# An antibody against a BFD-like [2Fe-2S]-binding domain

How do you cover a small greasy patch when it is bordered by charge? That is the problem posed by this site on a bacterial BFD-like [2Fe-2S]-binding domain-containing protein. Its helices expose leucine, valine and alanine, with arginines nearby and an acidic, serine-rich stretch running toward the C-terminus. A binder has to bury the hydrocarbon while leaving the polar groups with partners or water.

Here is the target: MNEAEIIEGLKVVCICKGIRRRTFLNLVAAGTRTLPELQKATGAGSGPCGGRRCTPRLQELLASLEDLGSSTAEESL

And here is our starting antibody Fv: VH: QVQLQESGGGLVQPRGSLKLSCAASGFTFSDHEMNWVRQAPGKGLEWVARINKKRKSYATYYADSVRDRFTISRDDSQSMLYLQMNNLKTEDTGIYYCVRFGMGREKDYWGQGTTLTVSS VL: DIQLTQSPSSLAVSAGEKVTMNCKSSQNVYSARYLLNLLAWYRQKPGQSPKLLIYWASRRASGVPDRFTGSGSGTDFTLTISSVQAEDLAVYYCKQYISNATFGGGTKLEIK

In silico complex, binder last:
Amino acid sequence: MNEAEIIEGLKVVCICKGIRRRTFLNLVAAGTRTLPELQKATGAGSGPCGGRRCTPRLQELLASLEDLGSSTAEESL
Amino acid sequence: QVQLQESGGGLVQPRGSLKLSCAASGFTFSDHEMNWVRQAPGKGLEWVARINKKRKSYATYYADSVRDRFTISRDDSQSMLYLQMNNLKTEDTGIYYCVRFGMGREKDYWGQGTTLTVSS
Amino acid sequence: DIQLTQSPSSLAVSAGEKVTMNCKSSQNVYSARYLLNLLAWYRQKPGQSPKLLIYWASRRASGVPDRFTGSGSGTDFTLTISSVQAEDLAVYYCKQYISNATFGGGTKLEIK
Repeated sequence: MNEAEIIEGLKVVCICKGIRRRTFLNLVAAGTRTLPELQKATGAGSGPCGGRRCTPRLQELLASLEDLGSSTAEESL
Repeated sequence: QVQLQESGGGLVQPRGSLKLSCAASGFTFSDHEMNWVRQAPGKGLEWVARINKKRKSYATYYADSVRDRFTISRDDSQSMLYLQMNNLKTEDTGIYYCVRFGMGREKDYWGQGTTLTVSS
Repeated sequence: DIQLTQSPSSLAVSAGEKVTMNCKSSQNVYSARYLLNLLAWYRQKPGQSPKLLIYWASRRASGVPDRFTGSGSGTDFTLTISSVQAEDLAVYYCKQYISNATFGGGTKLEIK
């Protein structure tokens, strides 16, 4: 695991709740499957912004995981 | 509803050539990476080649065992995947599967396979 | 190339027994970008095409019964069948896809 990957995992995806990219990825790895499930598990979208900033970012994250399935990790980058 | 159907298998002598086809239906073919996987009689699975989707400029990749002898290609307008096999060897004998591997949260789709026999 | 070594090569059990089989990779199959192990398990019943059971090392594919459990990380992975049924007679393969895909040699499961 290199420094760039560590830094990407630490990036805040939900600013209002201070929730990092790595938190969502760990939930997906553990079995969470949908945007509503991620929001329920973390509180994302319940803060003062109502999910305005983080919902699009979570949707993009979930979409990128769909490209990861059969392809090599190198090509997904 | 997704269907993959291979064809073109047969009996070929060593150093011969053969082209396999795979007809795809039930999905937007140009949006998906496609693969060939083979299985020698009584043996395990071996990935052979893949060709990426249109958005990735149709990049191709091959197993070392077939590089420079096999060429994967596709025709998105007809939803067809191809495998041109040249300089065939007896170890190329097996069932060849057309495969759309799942993307994370989706399932795999495998054809029924077509059999290649390379025998003198 | 990443080599996958499966063990045992074959085993026979009675229906209802627990089965564990292993897959060891020559290199780490963990994606640090996505925090996922890019390892899958397949079941191939006699005369059939392979079917995906497990992806991302531990996630069951759609329609796969709860008795199938994938676990492990990095280089060491396990498929467990908690109560084997007659329909589980098959060869089981692991596949890595952190690079160009490679398959393990398979574990043949027989039911006594």

Residues are numbered sequentially along each chain, not by an antibody convention. Every structure and verdict on binding here is a computed prediction, untested by experiment.

At the outset, light-chain CDR1 lies across the target's L25, A29, L65 and L68, while the heavy chain meets target residues E66, D67, S70 and S71. We compare each candidate with the parent sequence, meaning the best design so far.

## The CDR3 loops

We begin with heavy-chain F101D + M103I and light-chain Y97F, and the modelled interface is essentially unchanged. Heavy-chain position 101 gives up its packing on target S70, and position 103 shifts from target E66 to G69. Light-chain F97 keeps target G69 and adds L68, while heavy-chain K56 finds a salt bridge to target D67. Losses and gains seem to cancel, and the parent sequence stays.

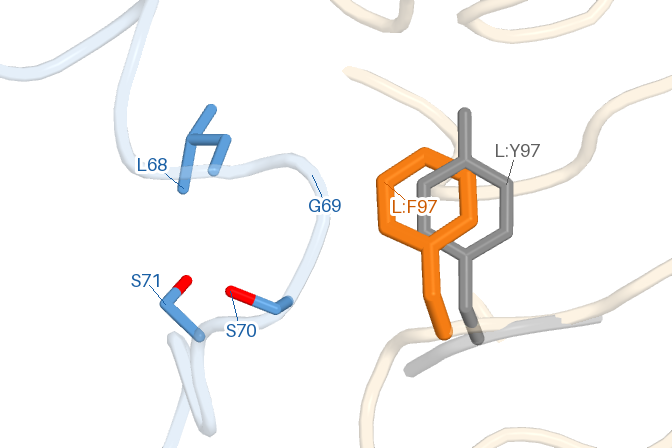
Light-chain Y97F near target L68, G69, S70 and S71, with the old side chain gray, the new one orange and target residues blue. The close-ups each come from a single predicted structure, whose polar contacts are dashed; the description keeps to bonds found in a majority of the models.

## Light-chain CDR1 and CDR2

Light-chain L35K gives a predicted loss. The leucine packs against target R22 and L25; with lysine, the antibody has no reliable placement at all. A positive charge is probably unwelcome between a leucine and an arginine, so we keep L35.

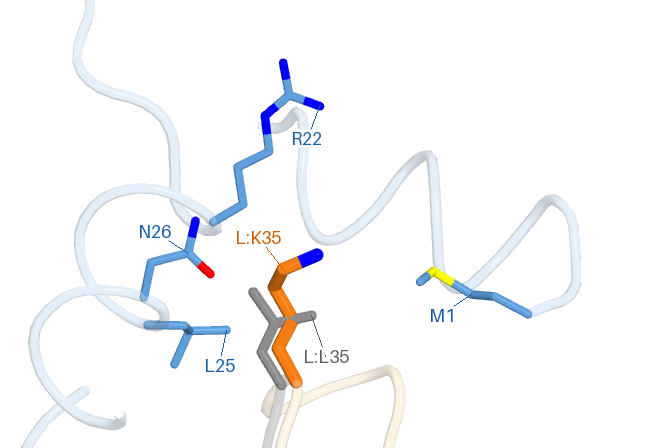
Light-chain L35K near target M1, R22, L25 and N26.

With light-chain A32G, the modelled interface improves. Alanine rests on target E5, whereas glycine only grazes M1 and E5, and the neighbouring light-chain R33 now reaches target E8. Removing a methyl group may give the loop room to settle. G32 enters the parent sequence.

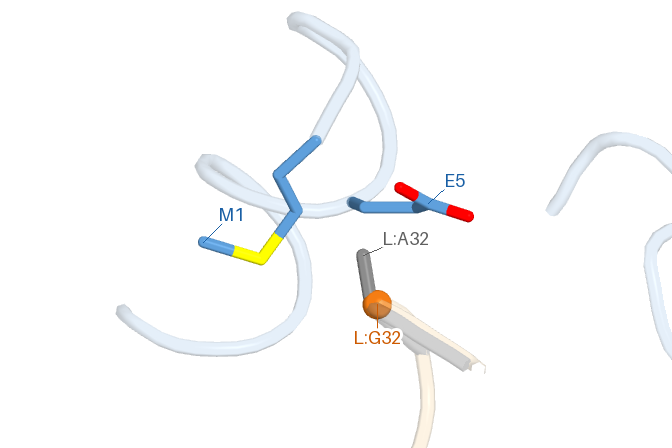
Light-chain A32G beside target M1 and E5.

Light-chain R59L brings a predicted gain. The arginine hydrogen-bonds to the backbone of target V28, but it also sits close to the target's own R33. Leucine keeps the packing on target G31 and removes that repulsion. The relief apparently outweighs losing both the hydrogen bond and a salt bridge from heavy-chain R105 to target E66. We carry L59 forward.

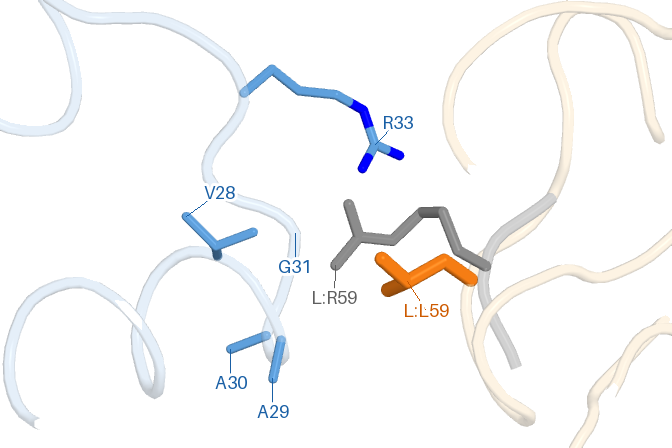
Light-chain R59L beside target V28, A29, A30, G31 and R33.

Next is light-chain R33Y, and the modelled interface improves. Arginine here has mixed company: a salt bridge to target E8, but a like charge in target R21. Tyrosine preserves the backbone hydrogen bond to R21 and packs against target E8, R21 and L77. A neutral ring plausibly suits a spot between opposite charges, and Y33 joins the parent sequence.

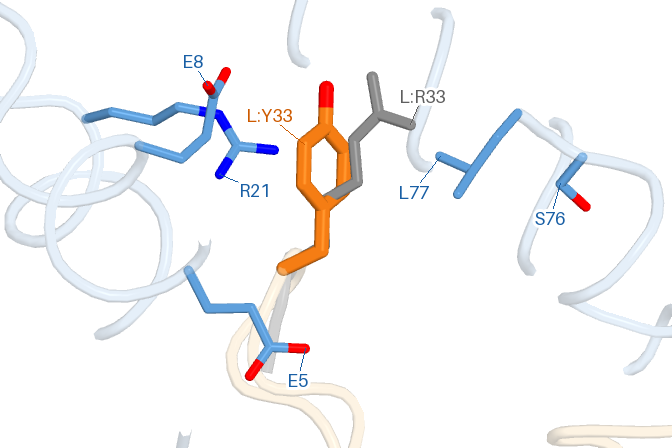
Light-chain R33Y among target E5, E8, R21, S76 and L77.

## The target's C-terminal stretch and the surrounding loops

Heavy-chain E33H leaves the predicted interface about level. Glutamate hydrogen-bonds to target S71; histidine instead bonds to D67 and S70 and leans on S70. Elsewhere, heavy-chain R50 engages target S70, while heavy-chain R105 moves from target R33 to E66. The rearrangement brings no clear advantage, and we do not adopt it.

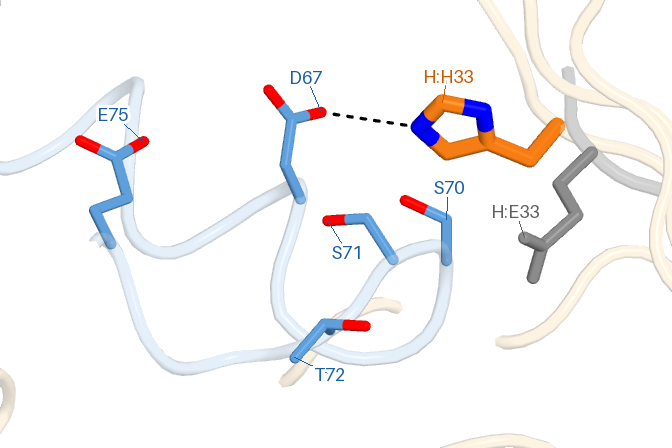
Heavy-chain E33H near target D67, S70, S71, T72 and E75.

Combining heavy-chain R50K with light-chain Y97H + I98Y produces a predicted gain. At heavy-chain position 50, the salt bridge moves from target E74 to E75. Light-chain H97 hydrogen-bonds to the target backbone at L68 and S71, where tyrosine bonded to G69 and A73. Light-chain Y98 packs on target A73 and pairs with its backbone, where isoleucine hardly made contact. The tail may be better seated, though we cannot credit any one change. All three go forward.

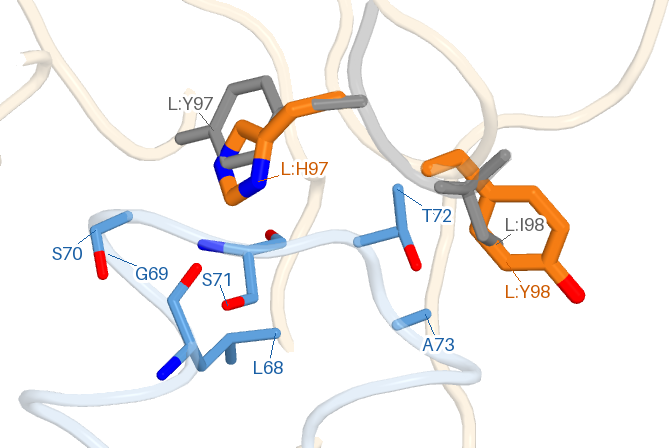
Light-chain Y97H + I98Y along target L68, G69, S70, S71, T72 and A73.

With heavy-chain G104V and light-chain G32V + L36F, the modelled interface deteriorates sharply. In the parent sequence, heavy-chain G104 has no lasting target contact, light-chain G32 skims target M1 and E5, and light-chain L36 packs on target A29. The candidate has no dependable pose. Each change adds bulk, so crowding or altered loop shape is plausible, but we cannot say where. We discard it.

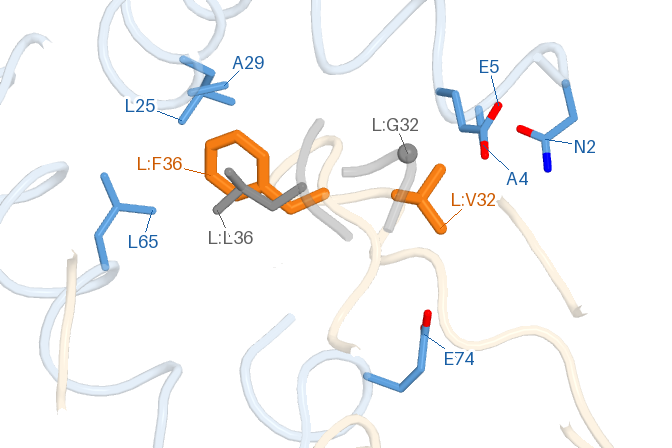
Light-chain L36F + G32V with target N2, A4, E5, L25, A29, L65 and E74.

Heavy-chain E33H + R105S + D108L yields a predicted gain. In the current parent sequence, heavy-chain E33 lies near target E75; histidine removes that like-charge pairing and bonds to target D67. Heavy-chain S105 replaces arginine's salt bridge to target E66 with side-chain and backbone hydrogen bonds, and the backbone of heavy-chain E106 joins in. Heavy-chain position 108 makes no sustained contact either way.

Remember that E33H alone made little difference in an earlier background. The benefit could come from its companions or its new surroundings, and we keep the whole set.

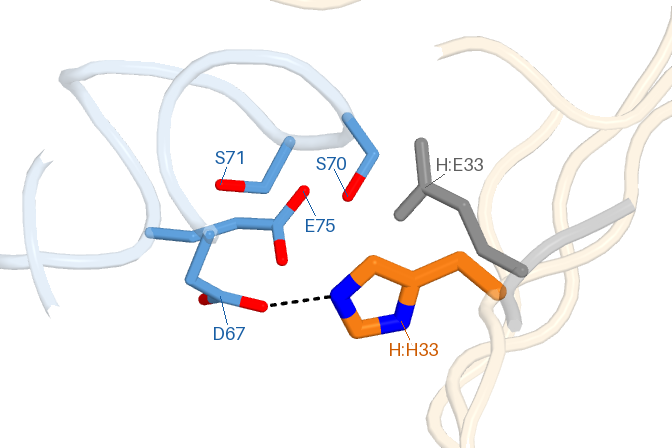
Heavy-chain E33H with target D67, S70, S71 and E75.

## Light-chain CDR1 and its neighbours

Light-chain L38V causes a large predicted loss. Leucine packs against target L68 and A73, while the shorter valine scarcely reaches L68. The hydrogen bonds from heavy-chain S105 to target E66 also disappear. Being hydrophobic seems insufficient here without the right reach, and L38 stays.

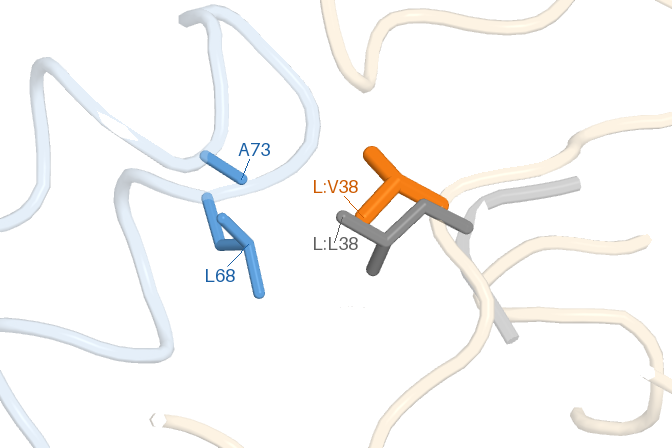
Light-chain L38V beside target L68 and A73.

Light-chain G32A restores the starting residue, and the modelled interface deteriorates substantially. Alanine makes more contact with target M1 and E5 than glycine does, yet light-chain Y34 loses its bond to target S76, and light-chain L35 loses target M1. Extra contact at one position may displace the rest of a loop. We retain glycine, now favored in both directions.

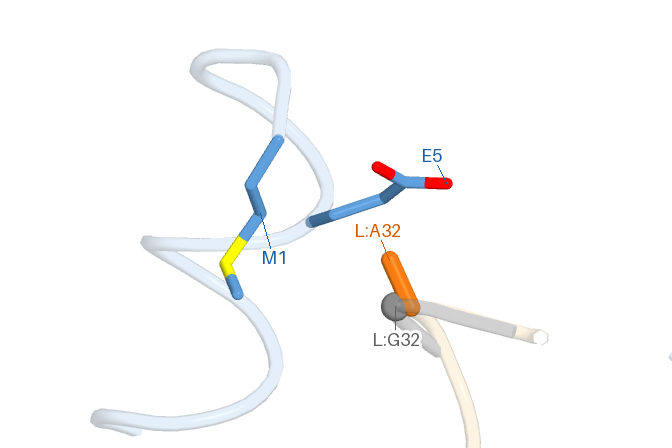
Light-chain G32A next to target M1 and E5.

For heavy-chain K50S with light-chain Y34P + Y98Q, the predicted loss is large. The original side chains supply a salt bridge to target E75, packing on target L65, L68 and S76, and packing on target A73 and E74, respectively. Without them, no credible pose emerges. Proline could also distort CDR1, but the causes cannot be separated. The parent sequence stands.

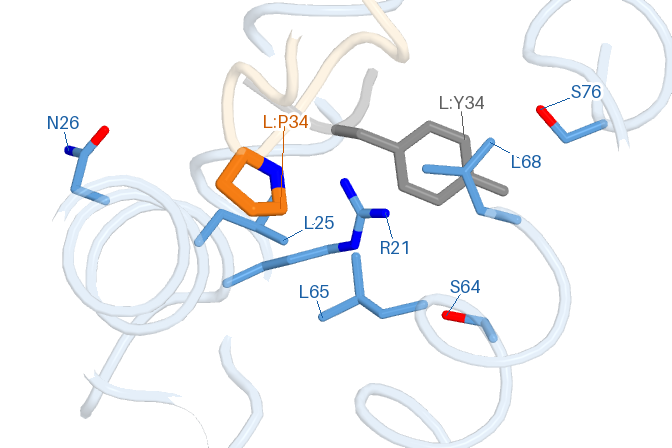
Light-chain Y34P, laid onto the parent sequence's pose, near target R21, L25, N26, S64, L65, L68 and S76.

## The charged borders and the hydrophobic patch

With heavy-chain K50I, the modelled interface deteriorates. Lysine pairs with target E75, while isoleucine merely brushes target S70 and S71. Light-chain Y34 and Y98 also lose hydrogen bonds to target S76 and A73. This suggests that the positive charge helps hold the acidic tail in place, and we keep K50.

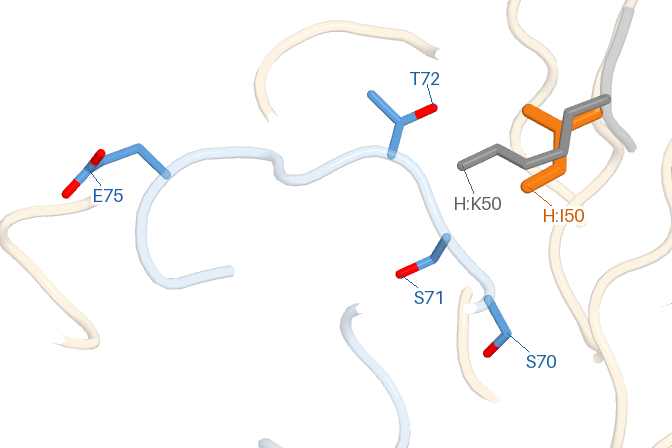
Heavy-chain K50I near target S70, S71, T72 and E75.

Light-chain Y33D leads to a large predicted loss. The backbone bond to target R21 survives, but the ring's packing on target E8 and R21 is gone, and aspartate sits near the negative target E5. The heavy chain also loses its K50 and S105 bonds to target E75 and E66. Tyrosine stays: it has outperformed a residue of each charge, probably by packing without repulsion.

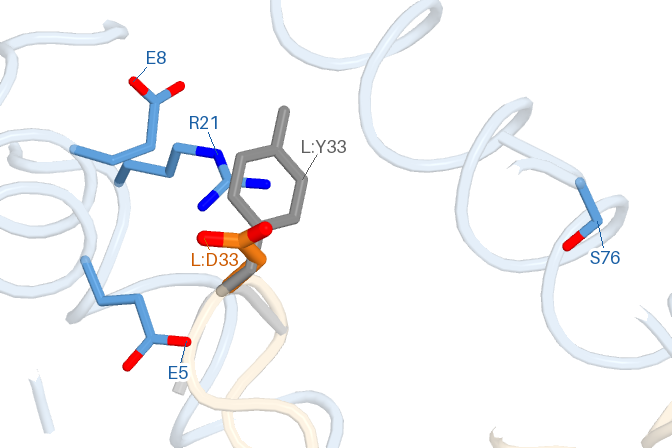
Light-chain Y33D among target E5, E8, R21 and S76.

Under heavy-chain G104R plus light-chain L35I + H97V, the modelled interface deteriorates severely. Heavy-chain R104 makes new contacts with target R33, L65 and E66, where glycine only grazed E66, but heavy-chain E106 loses its hold on that glutamate. Light-chain I35 keeps target R22 and L25 and loses M1. Light-chain V97 lacks histidine's hydrogen bonds to the target backbone. Those losses may outweigh the new contacts, though no change is isolated, and we adopt none.

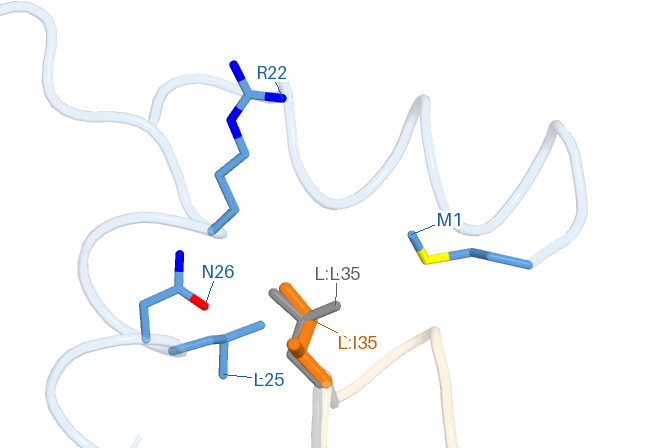
Light-chain L35I against target M1, R22, L25 and N26.

Light-chain Y34R + L36I + S58K results in a large predicted loss. Light-chain R34 still lies on target L65 and L68 but loses tyrosine's contact with S76. Light-chain I36 keeps target A29 and adds L68, while K58 loses serine's faint contact with A29. The heavy-chain K50 and S105 bonds to target E75 and E66 vanish too. A charge against leucines is a possible culprit, but the changes come together, and we keep the parent sequence.

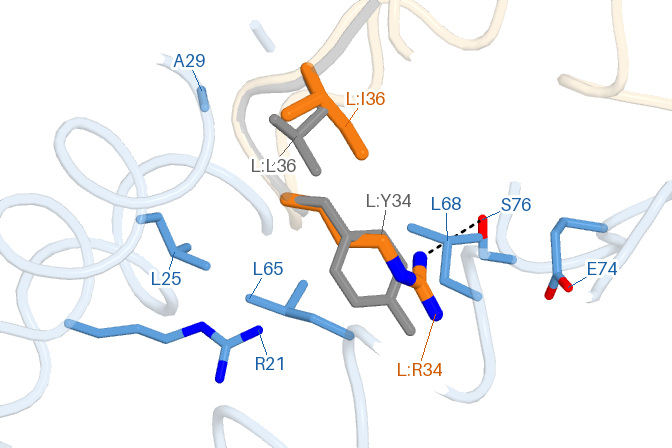
Light-chain Y34R + L36I with target R21, L25, A29, L65, L68, E74 and S76.

## The whole interface

Our best design carries heavy-chain E33H + R50K + R105S + D108L and light-chain A32G + R33Y + R59L + Y97H + I98Y. Its interface is confidently modelled and represents a large predicted gain over the start.

Here is its sequence: VH: QVQLQESGGGLVQPRGSLKLSCAASGFTFSDHHMNWVRQAPGKGLEWVAKINKKRKSYATYYADSVRDRFTISRDDSQSMLYLQMNNLKTEDTGIYYCVRFGMGSEKLYWGQGTTLTVSS VL: DIQLTQSPSSLAVSAGEKVTMNCKSSQNVYSGYYLLNLLAWYRQKPGQSPKLLIYWASLRASGVPDRFTGSGSGTDFTLTISSVQAEDLAVYYCKQHYSNATFGGGTKLEIK

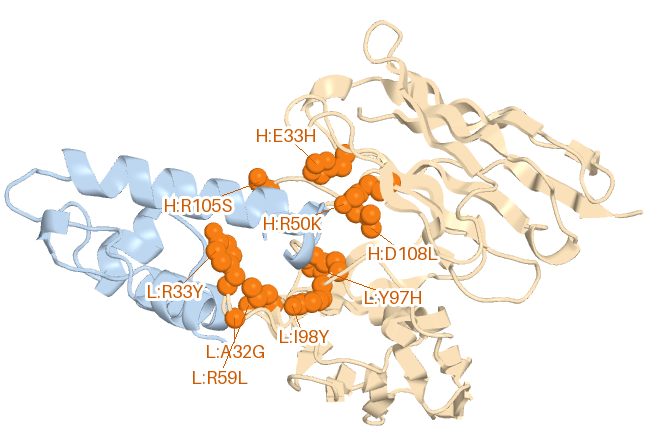
The final complex, with the target pale blue, the binder pale orange and side chains that differ from the start as orange spheres.

So what does this target want? The predictions favor a hydrophobic light-chain surface over target L25, V28, A29, L65 and L68, supplied by Y34, L35, L36, L38 and W56. Leucine is preferred to lysine at light-chain position 35 and to valine at 38. At the borders, the light chain does best with glycine at 32, a neutral aromatic ring at 33, and leucine at 59 beside target R33.

Along the acidic stretch, the predictions favor polar partners: heavy-chain K50 for target E75, H33 and K53 for target D67, and S105 for target E66. Light-chain H97 and Y98 hydrogen-bond to the target backbone nearby. Of these, only K50 is supported by a single-change comparison, so the rest are best treated as a package.

The predictions argue against added bulk at light-chain 32, charge at light-chain 33 or 35, a positive charge beside target R33, and a hydrophobic replacement for heavy-chain K50. They favor changes that leave the rest of the interface seated, even when that means less contact at the changed position.